Designing a minibinder against a CDGSH-type iron-binding protein

The target was the iron-binding zinc finger CDGSH type domain-containing protein.

Target sequence: MTTPLKISPDPRNESMKITVRKNGPYHVSGGIPLKTVEVIYDDDGNCRTWNETKTYPLQQQQYALCRCGLSKEKPFCDGAHAPAHFVGTEAGDRKPFQKGAGITPGPFLTLADNEHLCAHAGFCQRAGGIGNLVTSPDPDAREIAIEEGGNCPSGRLVVSDTATGEAIEPDLEKSIAVIEDPVHGKHGPLWVQGGIPVIAVDGKAYEVRNRVTLCRCGRSKNKPFCDGSHLEE

Starting binder: GERYFVYMGEKPILDIEFDEDKAELIAVLNGIKEFTIEGSSSYVDSYIARLFSLVPKNTTEEELEKLLEELEKESEANQ

The structures and outcomes that follow were computed rather than measured, so they are plausible predictions that remain unverified.

Candidate 1. A49E produced a large predicted loss against the starting design, the first incumbent. Ala49, on the binder's first helix, had rested against the target's Cys77. With glutamate there, the binder could no longer be placed reliably on the target. A spot that suited a methyl group probably had little room for a longer, charged side chain.

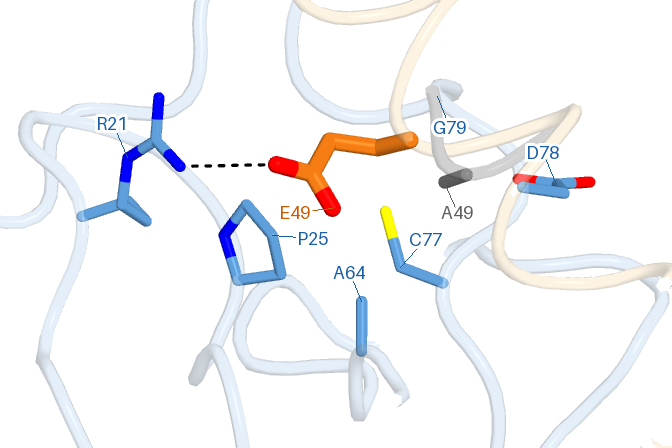
A49E, with the old side chain in gray, the new in orange and target residues, including Cys77, Asp78 and Gly79, in blue. Dashes in these pictures mark polar contacts in a single prediction; some don't hold up in repeat predictions, and the text doesn't count them.

Candidate 2. E2A left the modelled interaction essentially unchanged, and the incumbent stayed. Glu2, on the binder's first strand, had formed a salt bridge with the target's Arg21, whereas alanine found no lasting partner. The bridge apparently contributed little, as is common when water competes for the charges.

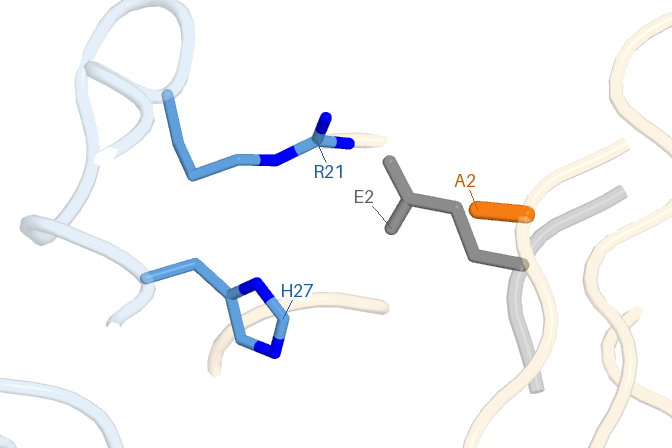
E2A beside target residues Arg21 and His27.

Candidate 3. Y43Q/A49L was expected to hurt badly. On the first helix, Tyr43 had lain against the target's Ala82 and Ala49 against its Cys77; the variant had no dependable binding arrangement. Leucine may have crowded Cys77 even without a charge, but its effect could not be separated from the loss of the aromatic ring.

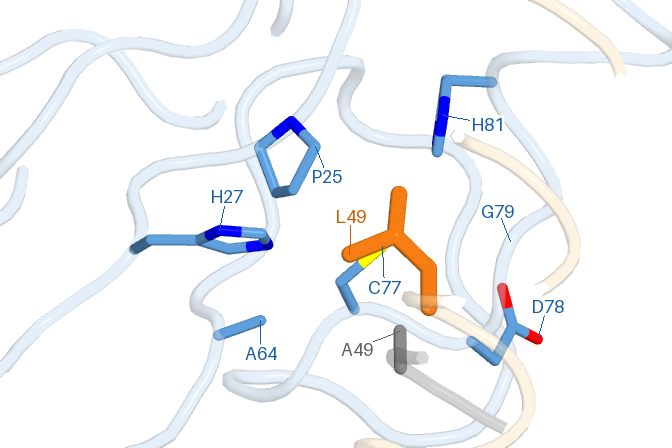
A49L among target residues including Pro25, Ala64 and Cys77.

Candidate 4. With Y43E/A49I, the modelled interaction became far weaker. The same contacts with the target's Ala82 and Cys77 were at stake, and again no convincing complex emerged. Isoleucine is bulky close to the backbone, which fitted the idea of a cramped site, although glutamate at position 43 could also have been responsible.

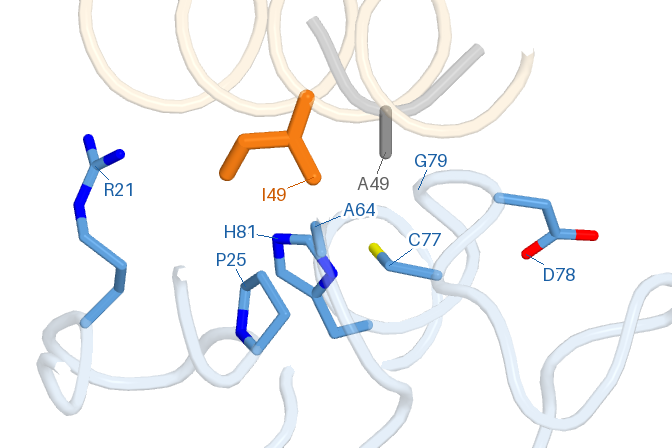
A49I with nearby target residues, including Ala64, Cys77 and Gly79.

Candidate 5. F52E/K66E brought a large predicted loss. Phe52, on the first helix, had nestled against the target's Gln62 and Tyr63, while Lys66, on the second, had no persistent target contact. The variant's placement was uncertain. Trading an interface ring for a carboxylate seemed the likelier cause, but neither replacement was tested alone.

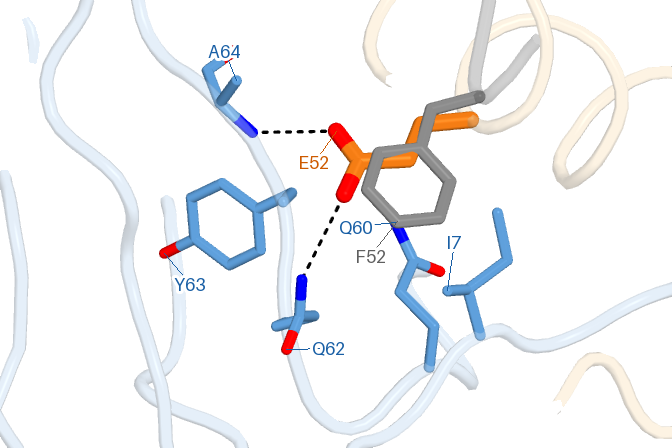
F52E near target residues Ile7, Gln60, Gln62, Tyr63 and Ala64.

Candidate 6. S46T made the modelled interaction much weaker. Ser46, on the first helix, had sat against the target's Gly79 and hydrogen-bonded to its backbone. Threonine retained a hydroxyl, yet the binder had no well-defined position. Its extra methyl group may not have fitted so close to the target's main chain.

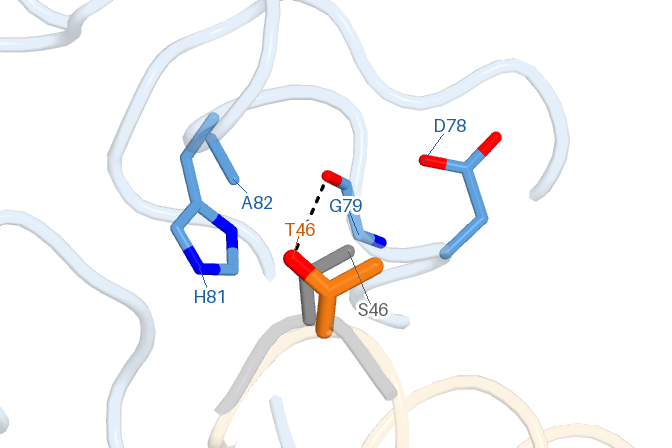
S46T beside target residues Asp78, Gly79, His81 and Ala82.

Candidate 7. M8N gave a predicted gain and became the incumbent. Met8, on the first strand, had made no sustained contact, but asparagine settled against the target's Leu5, and the binder shifted. Its Arg3 exchanged a backbone hydrogen bond to the target's Gln62 for main-chain pairing with Asp10, while approaching the like-charged Arg12. Binder Glu2 gained a hydrogen bond to the target's His27, and binder Tyr4 lost its bond and packing there. The benefit may have come from this rearrangement as much as from asparagine itself.

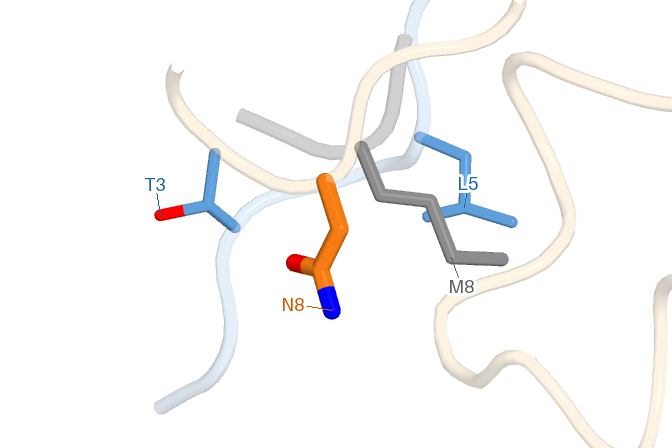
M8N with target residues Thr3 and Leu5, the old binder superimposed on the new pose.

Candidate 8. S53L was expected to help, and it joined M8N in the incumbent. Ser53, on the first helix, had not engaged the target, whereas leucine reached its Glu73, Phe76 and Asp78. Covering the phenylalanine ring and the carbon portions of the acidic side chains plausibly explained the gain. Elsewhere, binder Glu2 lost its links to the target's Arg21 and His27, and binder Arg3 was no longer close to the target's Arg12.

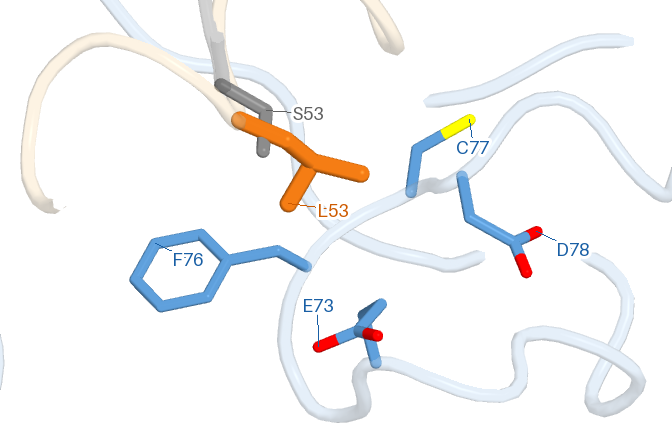
S53L with target residues Glu73, Phe76, Cys77 and Asp78.

Candidate 9. I48Y led to a large predicted loss. Ile48, on the first helix, had only grazed the target's His27, and the tyrosine variant could not be positioned with confidence. The larger ring may have clashed with the target or disturbed the binder's own packing; a light contact need not mean spare room.

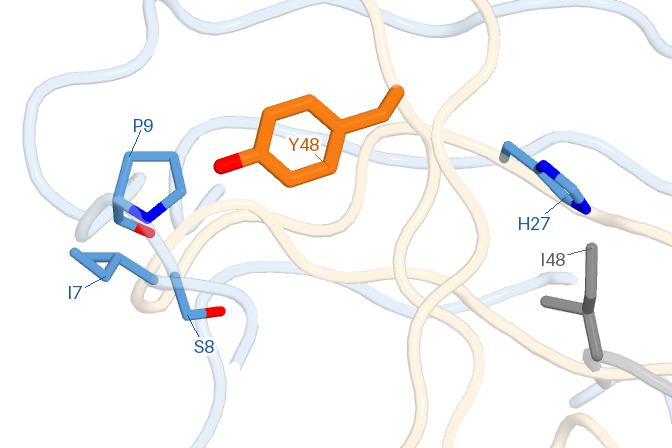
I48Y overlaid on the earlier pose, with target residues Ile7, Ser8, Pro9 and His27.

Candidate 10. Under F5H/S42N, the modelled interaction weakened sharply. Phe5, on the first strand, had leaned on the target's Pro11 and made a backbone hydrogen bond to Gln62. Ser42, on the first helix, had bonded through its backbone to the target's His81. No reliable complex remained. A smaller, more polar ring or crowding near His81 might have been the cause, but the pair did not distinguish them.

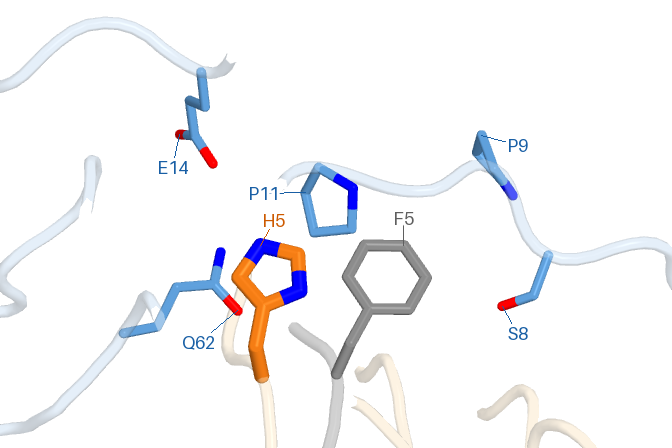
F5H overlaid on the earlier pose, with target residues including Pro9, Pro11 and Gln62.

Candidate 11. S46G was expected to hurt severely. Glycine removed the side chain that had touched and hydrogen-bonded to the target's Gly79, and the binder's placement became doubtful. Glycine also tends to destabilize helices. Together with S46T, this suggested a narrow tolerance for size at position 46.

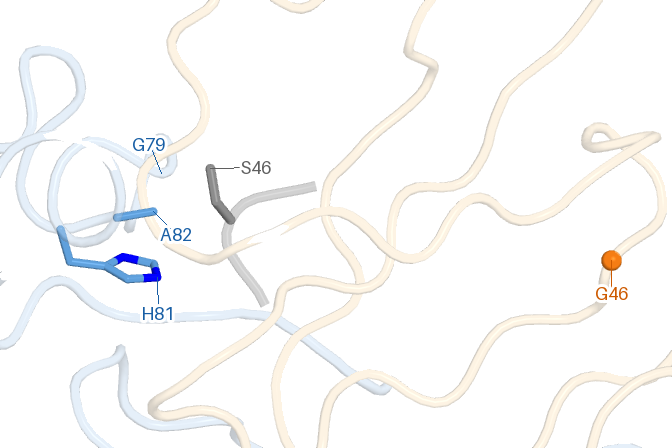
S46G overlaid on the earlier pose, with target residues Gly79, His81 and Ala82.

Candidate 12. For S46A/A49S, the predicted loss was large. The pair took a hydroxyl away from the contact with the target's Gly79 and added one at the contact with Cys77, leaving no trustworthy arrangement. Either losing a hydrogen bond or burying an unpartnered polar group could have been costly, even though both residues stayed small.

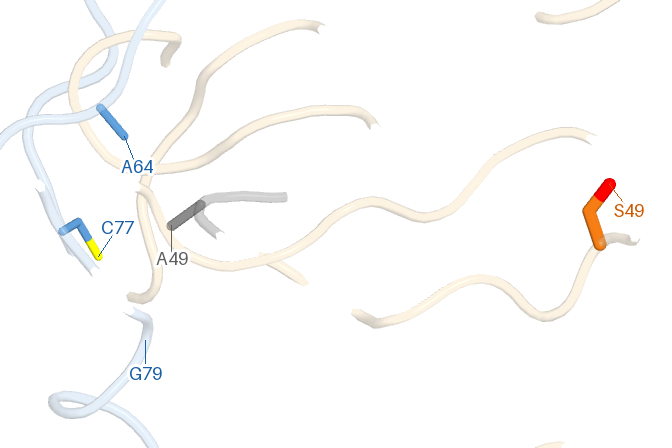
A49S overlaid on the earlier pose, with target residues Ala64, Cys77 and Gly79.

Candidate 13. E10N/F52E weakened the modelled interaction. In a binder loop, Asn10 lost the faint contact Glu10 had made with the target's Arg12. Glu52 gave up phenylalanine's packing against the target's Gln62 and Tyr63, instead touching Ile7 and making a backbone hydrogen bond to Gln60. Binder Val55 also reached the target's Lys6 and Ile7. These additions apparently did not repay the missing ring, though E10N may have contributed to the loss.

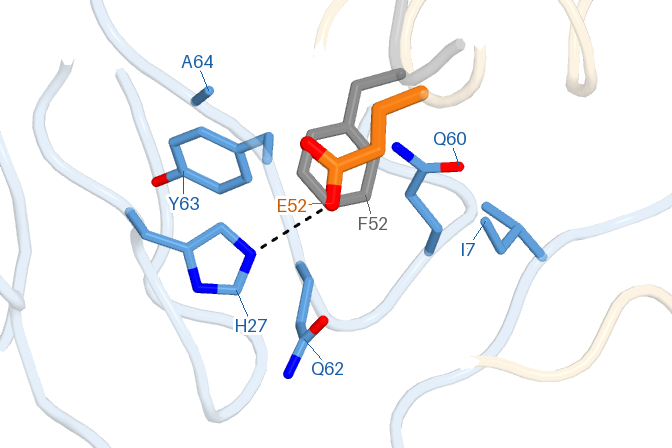
F52E among target residues including Ile7, Gln60, Gln62 and Tyr63.

Candidate 14. R50K resulted in a large predicted loss. Arg50, on the first helix, had merely brushed the target's Asp78, yet with lysine the binder had no clear placement. The positive charge was preserved, and so slight a contact did not explain the size of the effect.

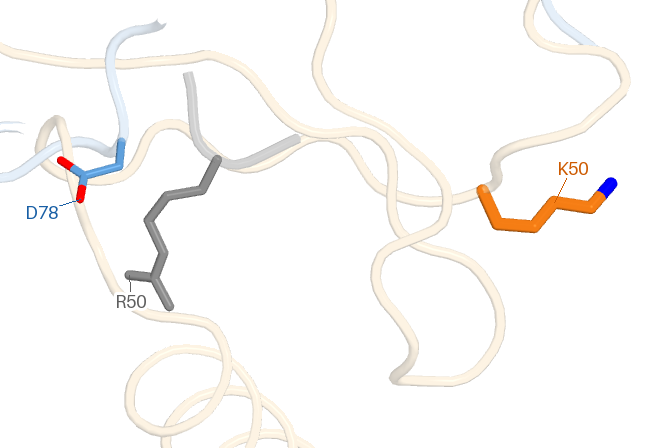
R50K overlaid on the earlier pose, with target residue Asp78.

Candidate 15. F52L was expected to hurt. Leucine kept contact with the target's Tyr63 and made a backbone hydrogen bond to Gln60, but lost the packing against Gln62. This single replacement suggested that hydrophobicity alone was insufficient, and that the broad, flat ring covered this surface better than either leucine or glutamate.

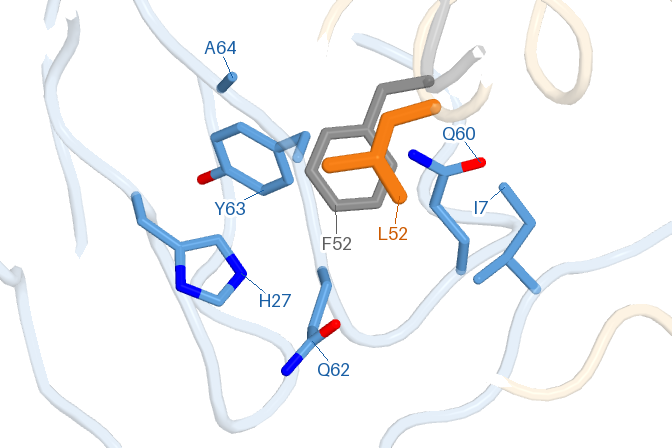
F52L among target residues including Gln60, Gln62 and Tyr63.

Candidate 16. After N58T, the modelled interaction was far weaker. Asn58 lay in a binder loop with no regular target partner, and the threonine variant yielded no credible complex. The contacts offered no explanation, although asparagine can adopt loop conformations that threonine disfavors.

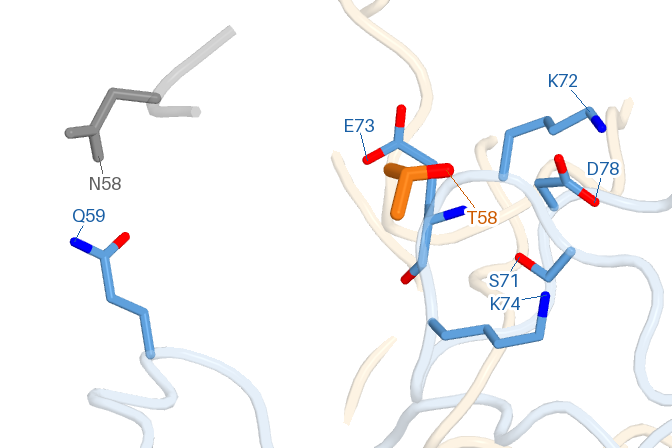
N58T overlaid on the earlier pose, with target residues including Gln59, Lys72 and Glu73.

Candidate 17. E20K caused a large predicted loss. Glu20, in a binder loop, had rested against the target's Arg21; with lysine, the binding arrangement became uncertain. Putting a positive charge beside that arginine probably turned attraction into repulsion.

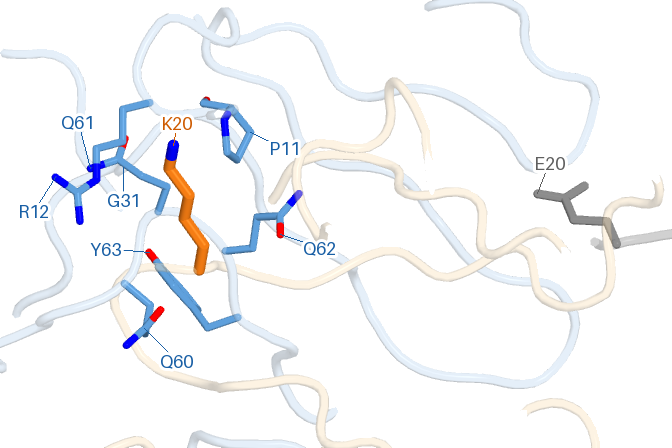
E20K overlaid on the earlier pose, with target residues including Pro11, Arg12 and Gln62.

Candidate 18. F5Y/D45N strengthened the modelled interaction, and both replacements were kept. On the first strand, Tyr5 exchanged phenylalanine's contacts with the target's Pro11 and Gln62 for main-chain pairing with Ser8 and packing against Asp10. On the first helix, Asn45 lost aspartate's salt bridge to the target's Arg21 but still lay against it, and hydrogen-bonded to His81 and the Lys22 backbone. An amide can donate as well as accept hydrogen bonds, which may have suited this site. Binder Glu2 also regained its bridge to Arg21, Glu20 bonded to the target's Lys22 backbone, and Arg50 settled against the target's Asp78. Neither replacement could be credited alone.

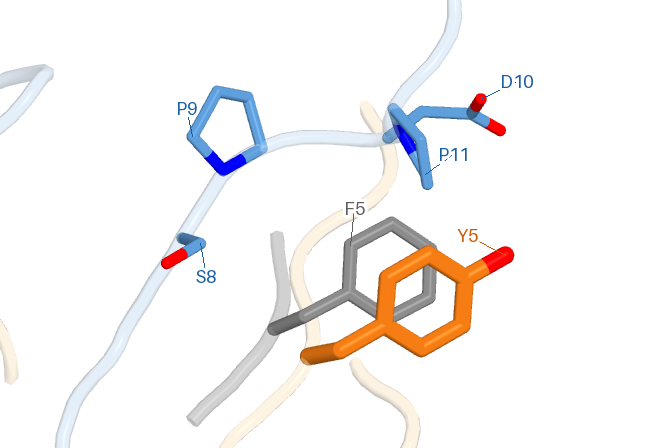
F5Y with target residues Ser8, Pro9, Asp10 and Pro11, the old binder superimposed on the new pose.

The best design overall was candidate 18, carrying F5Y/M8N/D45N/S53L. It represented a large predicted gain over the start, and its interface was modelled with confidence.

Final binder: GERYYVYNGEKPILDIEFDEDKAELIAVLNGIKEFTIEGSSSYVNSYIARLFLLVPKNTTEEELEKLLEELEKESEANQ

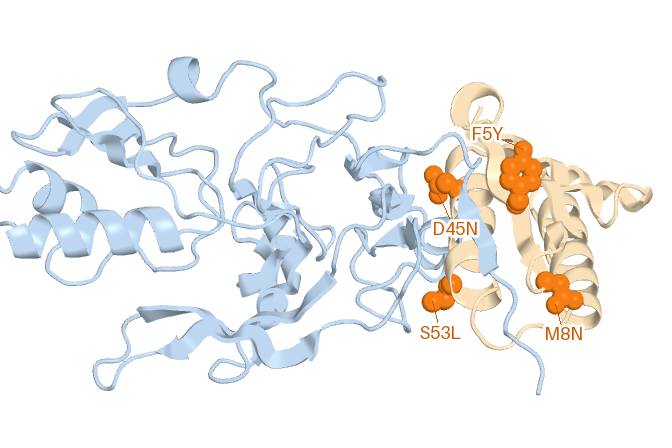
The whole final complex, with the target in pale blue, the binder in pale orange and side chains that differ from the start as orange spheres.

Taken together, the predictions favored a first helix with small side chains where it approached the target closely and larger ones further along. Serine suited position 46, against the target's Gly79, although its hydrogen bond was absent from the final complex, and alanine suited position 49, against Cys77. Position 52 did best with phenylalanine, which finally covered the target's Ile7, His27, Gln62 and Tyr63, while position 53 benefited from a leucine reaching Phe76 and its neighbors. Binder Ser42 and Tyr43 met the target's His81 to Pro83 segment, but their individual importance was not isolated.

The binder's first strand supplied the other main surface. Arg3, Tyr5 and Tyr7 paired through their backbones with the target's Asp10, Ser8 and Lys6, and asparagine was preferred to methionine at position 8, beside the target's Leu5. Around the target's Arg21, the predictions favored an acidic residue at binder position 20 and, in combination with Tyr5, a neutral amide at 45. The Glu2 salt bridge appeared dispensable in the starting design.

The predictions argued against enlarging or charging position 49, resizing position 46, removing the ring at 52, placing tyrosine at 48 or making position 20 positive. They also favored keeping Arg50 and Asn58, where seemingly mild replacements brought large predicted losses despite little or no target contact at the time.